Designing a minibinder for a CBS domain-containing protein

The target is a CBS domain-containing protein, with this sequence: MKTQDIMTSHVETITPTESTKDAAVKMRNLHIGALLVVDAGQLVGIITDRDICCKVIATGRDAVMTQVKEVMITDVTTCFDDQDITDAAKIMAERHVRRVPILHHDNSLAGLLSIDDLARTSHDLAGTVLEANRPIH

The starting minibinder is: SFFSEMTDEELDAYIAEMEAARDISDSDYGRAMQLANTLFYGVPDDASPDSPEVKRVKRRLRRILRIAEKRGNERNRAIIERRLRELGQ

Computed backbone of the complex, before any changes:
């Protein structure tokens, strides 16, 4: 079973020069916790509600004046659309990520794979990724 | 991810290998484009265009630009060219 078979293909995106306030508004309105950051069809980063909370709000920065590119993650763990979901889950566990963008081999965005997507197909794979992402105190 | 564990020397050697390849794989091409994104967005907005860090990023982007040109991908070529202009080419 391939990542493209189970992934979310309608992925919400934002551009790197939009404000982090606009990112937060989009997350709120769509009831989602993450946006893929896209520039001219190319994946350039990922931004989460936790990034905004921790990197903008907690540091006293102005969300209207802070651009997505200033707080987004740019060294993004990705998988290809034809990878086996077992290999993708292993990558997600090893890299400690709850979401992984899925790319076509030309580097264009194909979708997003999450723990929830895995759980609908394999509780064992979802459990593996979830355990690897458990907070450590 | 793939590039996060490389030294500068290893990274430059990898770029040179991709640049020299007669027929770069889709996977290596995708990695090169991801590297271009990471390099560009890793530069602080207030960085001097004359700083050693910005000069190194521009040098690496010019090499990756040749990879995109060789591939014939107009979208990726245009993005990298725009980014070089923004960095003070």
């Amino acid at each position: 079973m391939k990542t493209q078979d189970i992934m979310t293909s309608h992925v919400e995106t934002i551009t790197p020069t939009e404000s982090t306030k606009d990112a937060a508004v989009k997350m709120r309105n769509l009831h989602i916790g993450a946006l893929l950051v896209v520039d001219a069809g190319q994946l350039v980063g990922i931004i989460t509600d936790r990034d905004i909370c921790c990197k903008v709000i907690a540091t006293g920065r102005d969300a209207v004046m802070t651009q997505v590119k200033e707080v987004m993650i740019t060294d993004v763990t990705t998988c290809f659309d034809d990878q086996d979901i077992t290999d993708a889950a292993k990558i997600m566990a090893e890299r400690h990520v709850r979401r992984v963008p899925i790319l076509h081999h030309d580097n264009s965005l194909a979708g997003l794979l999450s723990i929830d997507d895995l759980a609908r197909t394999s509780h064992d794979l979802a459990g593996t990724v979830l355990e690897a992402n458990r907070p450590i105190h | 991810s793939f590039f996060s564990e490389m030294t500068d020397e290893e990274l430059d050697a990898y770029i040179a290998e991709m640049e020299a390849a007669r027929d770069i794989s889709d996977s290596d091409y995708g990695r090169a484009m991801q590297l271009a994104n990471t390099l560009f967005y890793g530069v602080p907005d207030d960085a001097s265009p004359d700083s050693p860090e910005v000069k190194r990023v521009k040098r690496r982007l010019r090499r990756i630009l040749r990879i995109a040109e060789k591939r014939g991908n107009e979208r990726n070529r245009a993005i990298i060219e725009r980014r070089l202009r923004e960095l003070g080419q």

Every structure and binding effect described here is predicted by computer, not measured in a laboratory.

Trial 1. With Y41T and D45W in place, predicted binding is far weaker than for the starting design, which remains the parent. Binder Y41, on helix 2, rests against target P16, V44, K69, M72 and T74 and hydrogen-bonds to D39, while binder D45, in a loop, sits near the like-charged target E70. The variant cannot be placed reliably. Threonine is probably too small to cover the ring's patch, though tryptophan may share the blame.

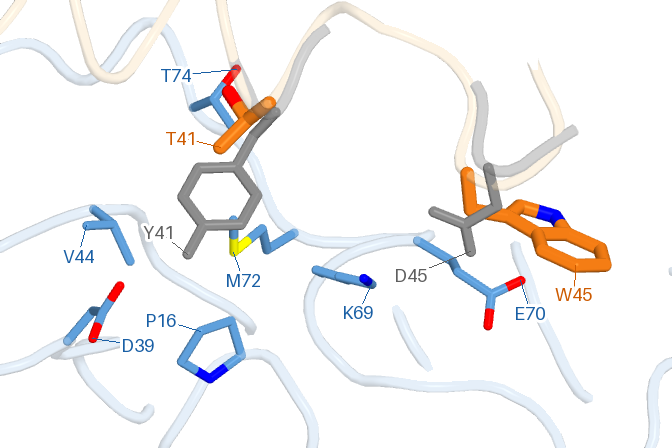
Y41T and D45W, laid onto the parent's pose near target V44, K69, E70 and M72, with old side chains gray, new ones orange and target residues blue. These views use one predicted model apiece and draw its polar contacts as dashes; the discussion ignores those that don't recur across predictions.

Trial 2. We try I79L, and modelled binding drops. On binder helix 4, isoleucine touches target A40 and Q42, whereas leucine reaches only Q42. The two are equal in size, so the position of the branch seems to matter. We keep isoleucine.

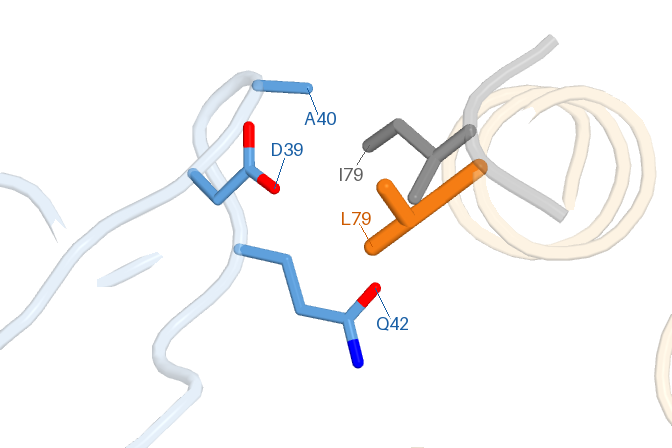
I79L beside target D39, A40 and Q42.

Trial 3. Checked in silico, F2G with R31Y looks like an upgrade, and it becomes the parent. Neither old residue holds a steady contact. Now G2, in the binder's N-terminal loop, hydrogen-bonds through its backbone to target D75, as do its neighbors F3 and S4. On helix 2, Y31 lies against target F80. Glycine's flexibility and the pairing of rings could both help, apparently outweighing lost hydrogen bonds from binder Q34 to target V76 and binder N76 to target Q42.

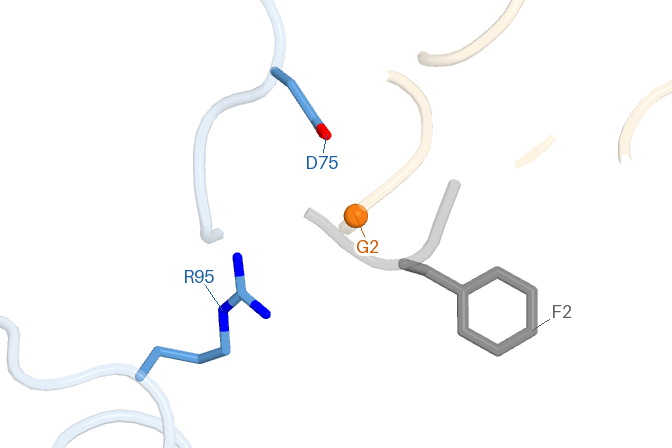
F2G near target D75 and R95, with the old binder laid onto the new pose.

Trial 4. Engagement of the target by the F3K, E5Q variant is predicted to wane sharply, so the parent stays. In the binder's N-terminal loop, position 3 loses its backbone bond to target D75, and position 5 its faint contact with target R95. Binder G2, Y31 and Q34 also lose their links to target D75, F80 and T78, respectively. The pair may unsettle the loop and shift the adjoining helix.

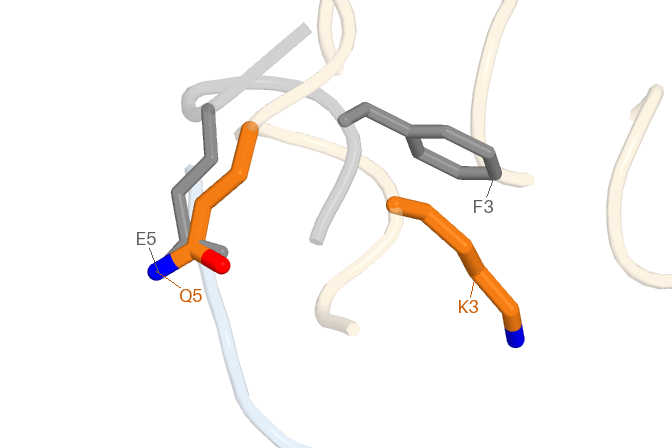
F3K and E5Q, with the old binder laid onto the new pose and no target residue close enough to draw.

Trial 5. With E5D and Y31L in place, computed binding is weaker than for the parent, and we keep neither. The shorter aspartate no longer grazes target R95, and leucine fails to hold target F80 as tyrosine does. Binder G2 also lets go of target D75, and binder Q34 of target L103. F80 may prefer an aromatic partner, but the paired changes leave that open.

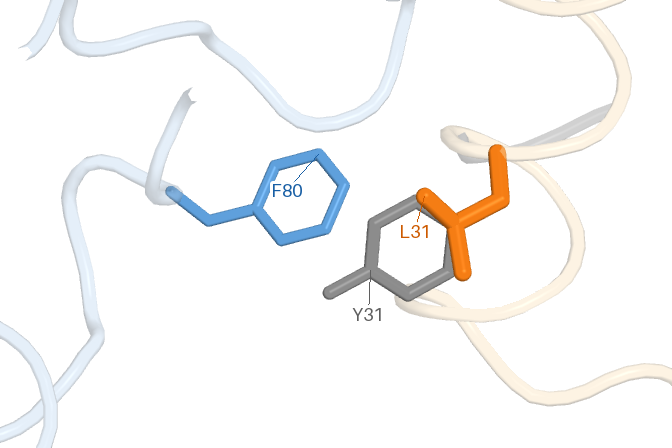
Y31L beside target F80.

Trial 6. Next we try S1A with Q34H; binding falls in the model, and the parent stands. At the binder's tip, serine brushes target D75 and R95, and alanine only R95. On helix 2, Q34 hydrogen-bonds to target T78 and touches L103, while histidine bonds to the V76 backbone instead. That exchange may be a poor one, although the bond from binder G2 to target D75 disappears too.

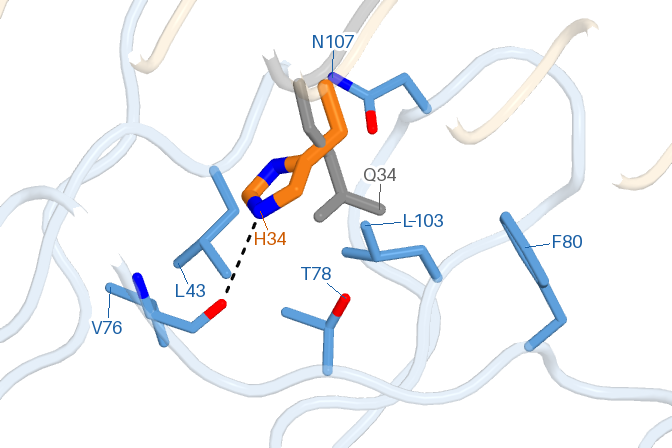
Q34H among target V76, T78, F80 and L103.

Trial 7. Y41W with R82I looks like a wash in silico, so neither is carried forward. Tryptophan covers the same patch of target P16, V44, K69 and M72 and adds T74, touching D39 without tyrosine's hydrogen bond. On binder helix 4, isoleucine gives up R82's salt bridge to target D39, while binder E5 gains one to target R95. Another large ring seems acceptable at 41, though gains and losses may be cancelling.

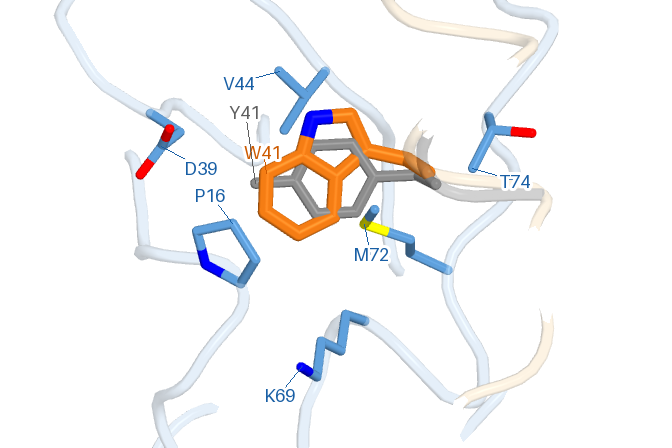
Y41W among target P16, D39, V44, K69, M72 and T74.

Trial 8. With G2P and D45A, predicted engagement persists about unchanged, and we stay with the parent. Proline has no backbone NH to donate, and binder residues 2 through 4 lose their bonds to target D75. Alanine removes both D45's salt bridge to target K69 and its likely repulsion from E70. That relief, or a new contact between binder Y29 and target D106, may offset the losses.

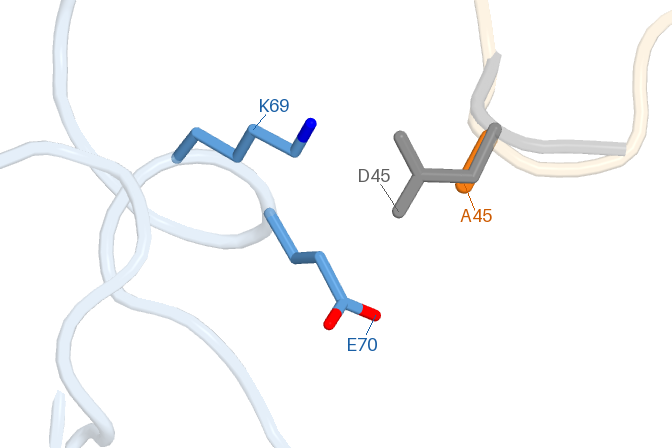
D45A beside target K69 and E70.

Trial 9. With R75H in place, expected binding is about the same as for the parent, which we retain. On binder helix 4, arginine and histidine each hydrogen-bond to the backbone of target A40. This suggests that the bond does not need arginine's length or full charge.

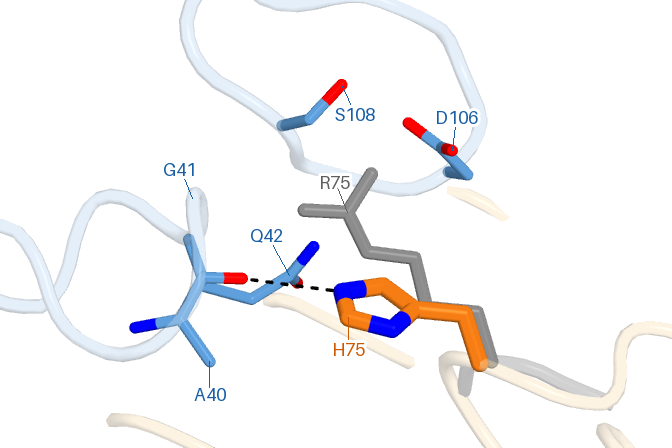
R75H near target A40, Q42, D106 and S108.

Trial 10. We try Q34N with Y41H, and modelled binding drops steeply; both are set aside. In the parent, these helix 2 residues reach target T78 and L103 and the patch around V44. The variant has no trustworthy placement, so its contacts are uncertain. Asparagine may fall short, and histidine's smaller, more polar ring may be a poor substitute for tyrosine.

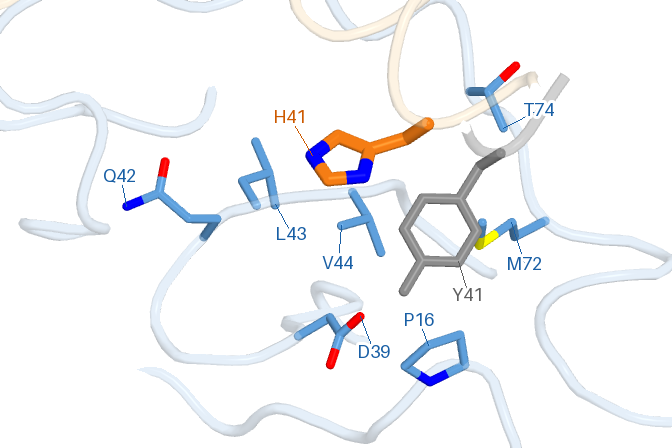
Y41H near target P16, D39, V44, M72 and T74.

Trial 11. Checked computationally, S4P with R83Y looks like a downgrade, and the parent stays. Binder S4 holds target D75 through both backbone and side chain. Proline does neither, and binder G2 and F3 release D75 as well. On helix 4, tyrosine trades R83's salt bridge to target D39 for glancing contact with D39 and V44. Either loss could matter, and a new contact from binder Y29 to target D106 evidently does not compensate.

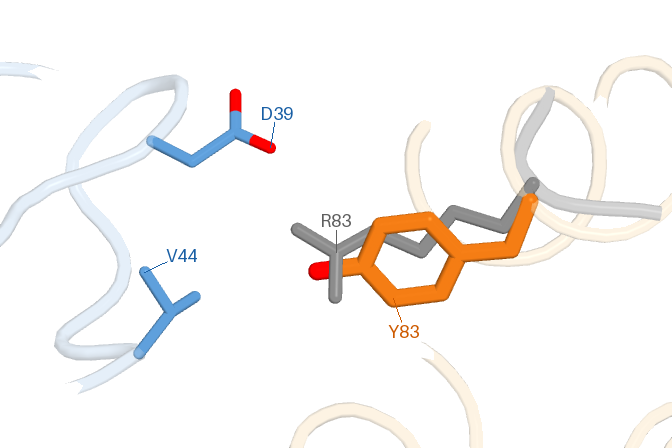
R83Y beside target D39 and V44.

Trial 12. Engagement by the S4N, Y31R variant wanes in the prediction, so we discard it. Asparagine does not reproduce serine's hold on target D75, perhaps because it is bulkier. Arginine, the original residue at binder position 31, leaves target F80 and only skims D75. Binder D26 also loses its backbone bond to target H105, and binder Q34 its contact with target L103.

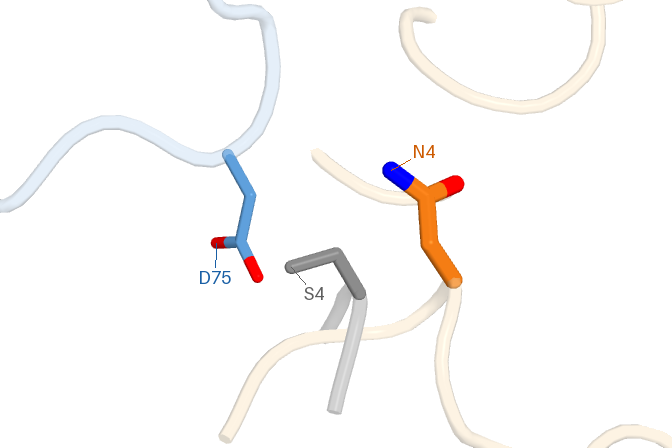
S4N beside target D75.

Trial 13. With Y41A and R75K in place, predicted binding is far weaker than for the parent, and neither is kept. Alanine removes the ring that covers target P16, V44, K69 and M72, and lysine replaces the arginine bonded to target A40. No dependable bound arrangement emerges. Since position 75 tolerates histidine, the missing ring is the likelier cause.

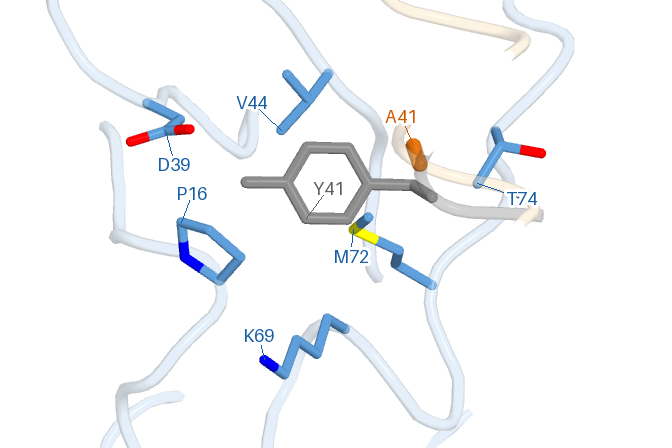
Y41A among target P16, D39, V44, K69, M72 and T74.

Trial 14. We try F3Y alone; binding drops in the model, so phenylalanine stays. Binder F3 bonds to target D75 through its backbone, but tyrosine hardly reaches that residue, and the backbone bonds from binder G2 and S4 vanish too. An added hydroxyl seems enough to disturb the loop, though the contacts do not show why.

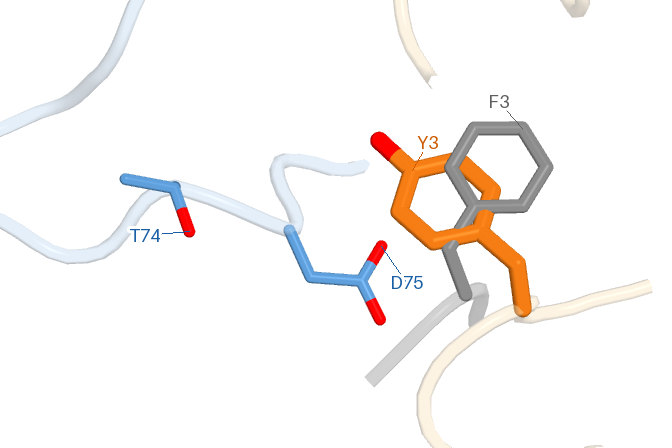
F3Y beside target T74 and D75.

Trial 15. In silico, N37M with Y41S looks like a major downgrade, leaving the parent in place. Binder N37, a helical turn from Y41, hydrogen-bonds to the backbone of target L43 and touches V44. Methionine cannot donate that bond, and serine offers a hydroxyl without a ring. The variant's position on the target is unresolved, and either change could be responsible.

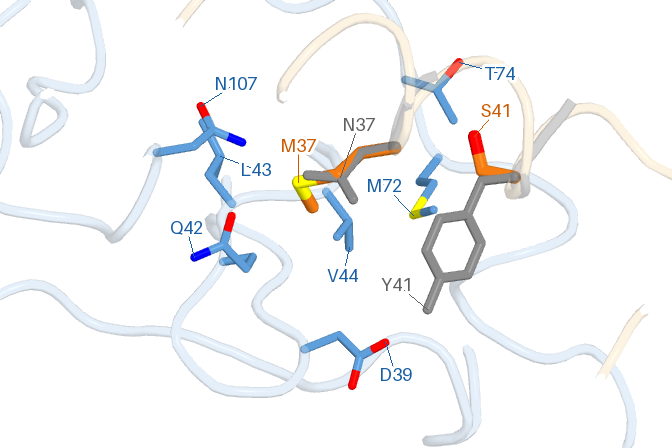
N37M and Y41S, laid onto the parent's pose near target L43, V44, M72 and T74.

Trial 16. Predicted engagement intensifies with T38I, which gives us a new parent. On binder helix 2, threonine hydrogen-bonds to the backbone of target T74, whereas isoleucine leans against D75. Binder Y29 now meets target D106, and binder Q34 bonds to the target V76 backbone while leaving L103. This single change suggests that a larger nonpolar surface is worth more here than the old hydrogen bond.

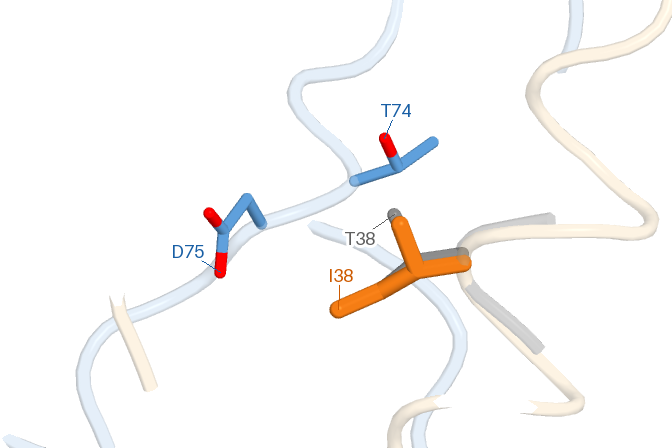
T38I beside target T74 and D75.

Trial 17. With Y41M and R83M in place, computed binding is far weaker than for the parent, and we reject both. The changes remove the ring over target V44 and M72 and the salt bridge from binder R83 to target D39, and the model finds no convincing fit. Methionine is hydrophobic but flexible, so position 41 may need a broad, flat shape, although the lost charge could contribute.

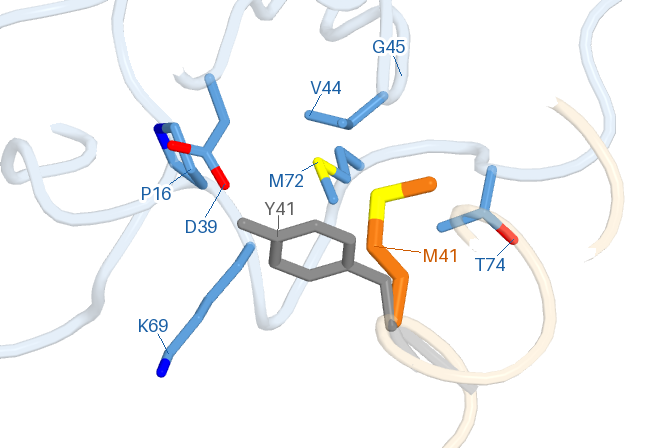
Y41M, laid onto the parent's pose near target P16, D39, V44, K69 and M72.

Trial 18. We try Y31F with R75Y; modelled binding rises, and both are carried forward. Binder F31 still lies against target F80, so that contact needs no hydroxyl. Binder Y75 preserves the bond to the target A40 backbone, adds one to Q42, and nestles against Q42, D106 and S108. Binder N37 gains a bond to target Q42, and binder N76 touches target D106 as Y29 leaves it. Tyrosine's wider coverage is a plausible explanation, but neither change is tested alone.

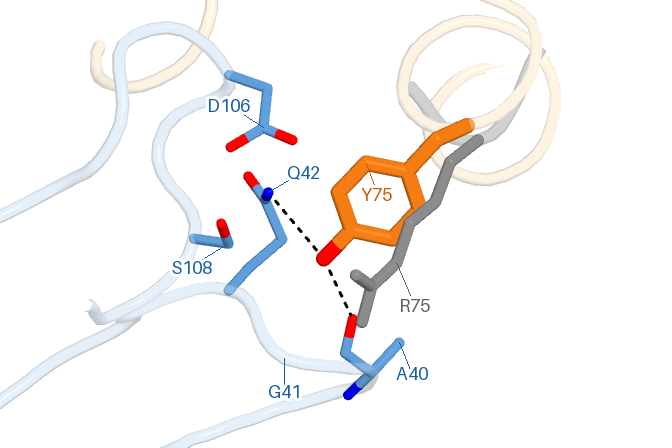
R75Y among target A40, G41, Q42, D106 and S108.

The best design overall comes from trial 18. It carries F2G, R31F, T38I and R75Y relative to the start and is predicted to bind far better, with a confidently modelled interface.

Its sequence is: SGFSEMTDEELDAYIAEMEAARDISDSDYGFAMQLANILFYGVPDDASPDSPEVKRVKRRLRRILRIAEKRGNEYNRAIIERRLRELGQ

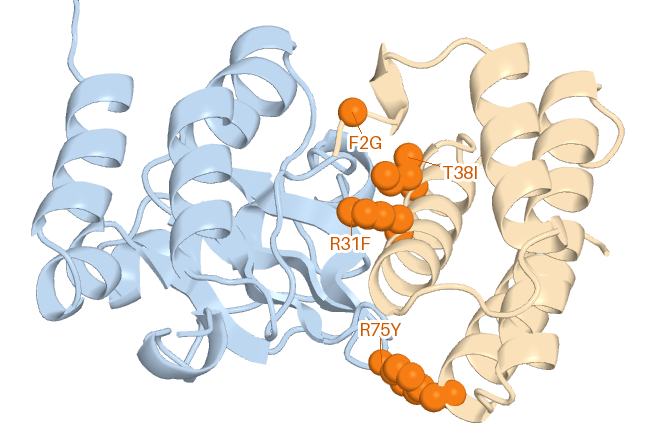
The final complex, with the target pale blue, the binder pale orange and side chains that differ from the start as orange spheres.

So what does this target want? The predictions favor a large aromatic residue at binder position 41, tyrosine or possibly tryptophan, over target P16, V44, K69 and M72. Every variant with something smaller there fares far worse, though each carries a second change. They also favor an aromatic ring at 31 against target F80, isoleucine at 38 against D75, and tyrosine at 75, combining hydrogen bonds with broad contact around A40, Q42, D106 and S108. At 79, isoleucine suits target A40 and Q42 better than leucine.

Among polar contacts, the favored design keeps binder Q34 and N37 bonded to the target's V76 backbone and Q42, and R82 and R83 paired with target D39, with R82 apparently the more dispensable. Its N-terminal S1, G2, F3 and S4 gather around target D75. The predictions argue against shrinking position 41, removing the ring at 31 or disturbing positions 3 and 4, where even a conservative change can undo neighboring backbone bonds.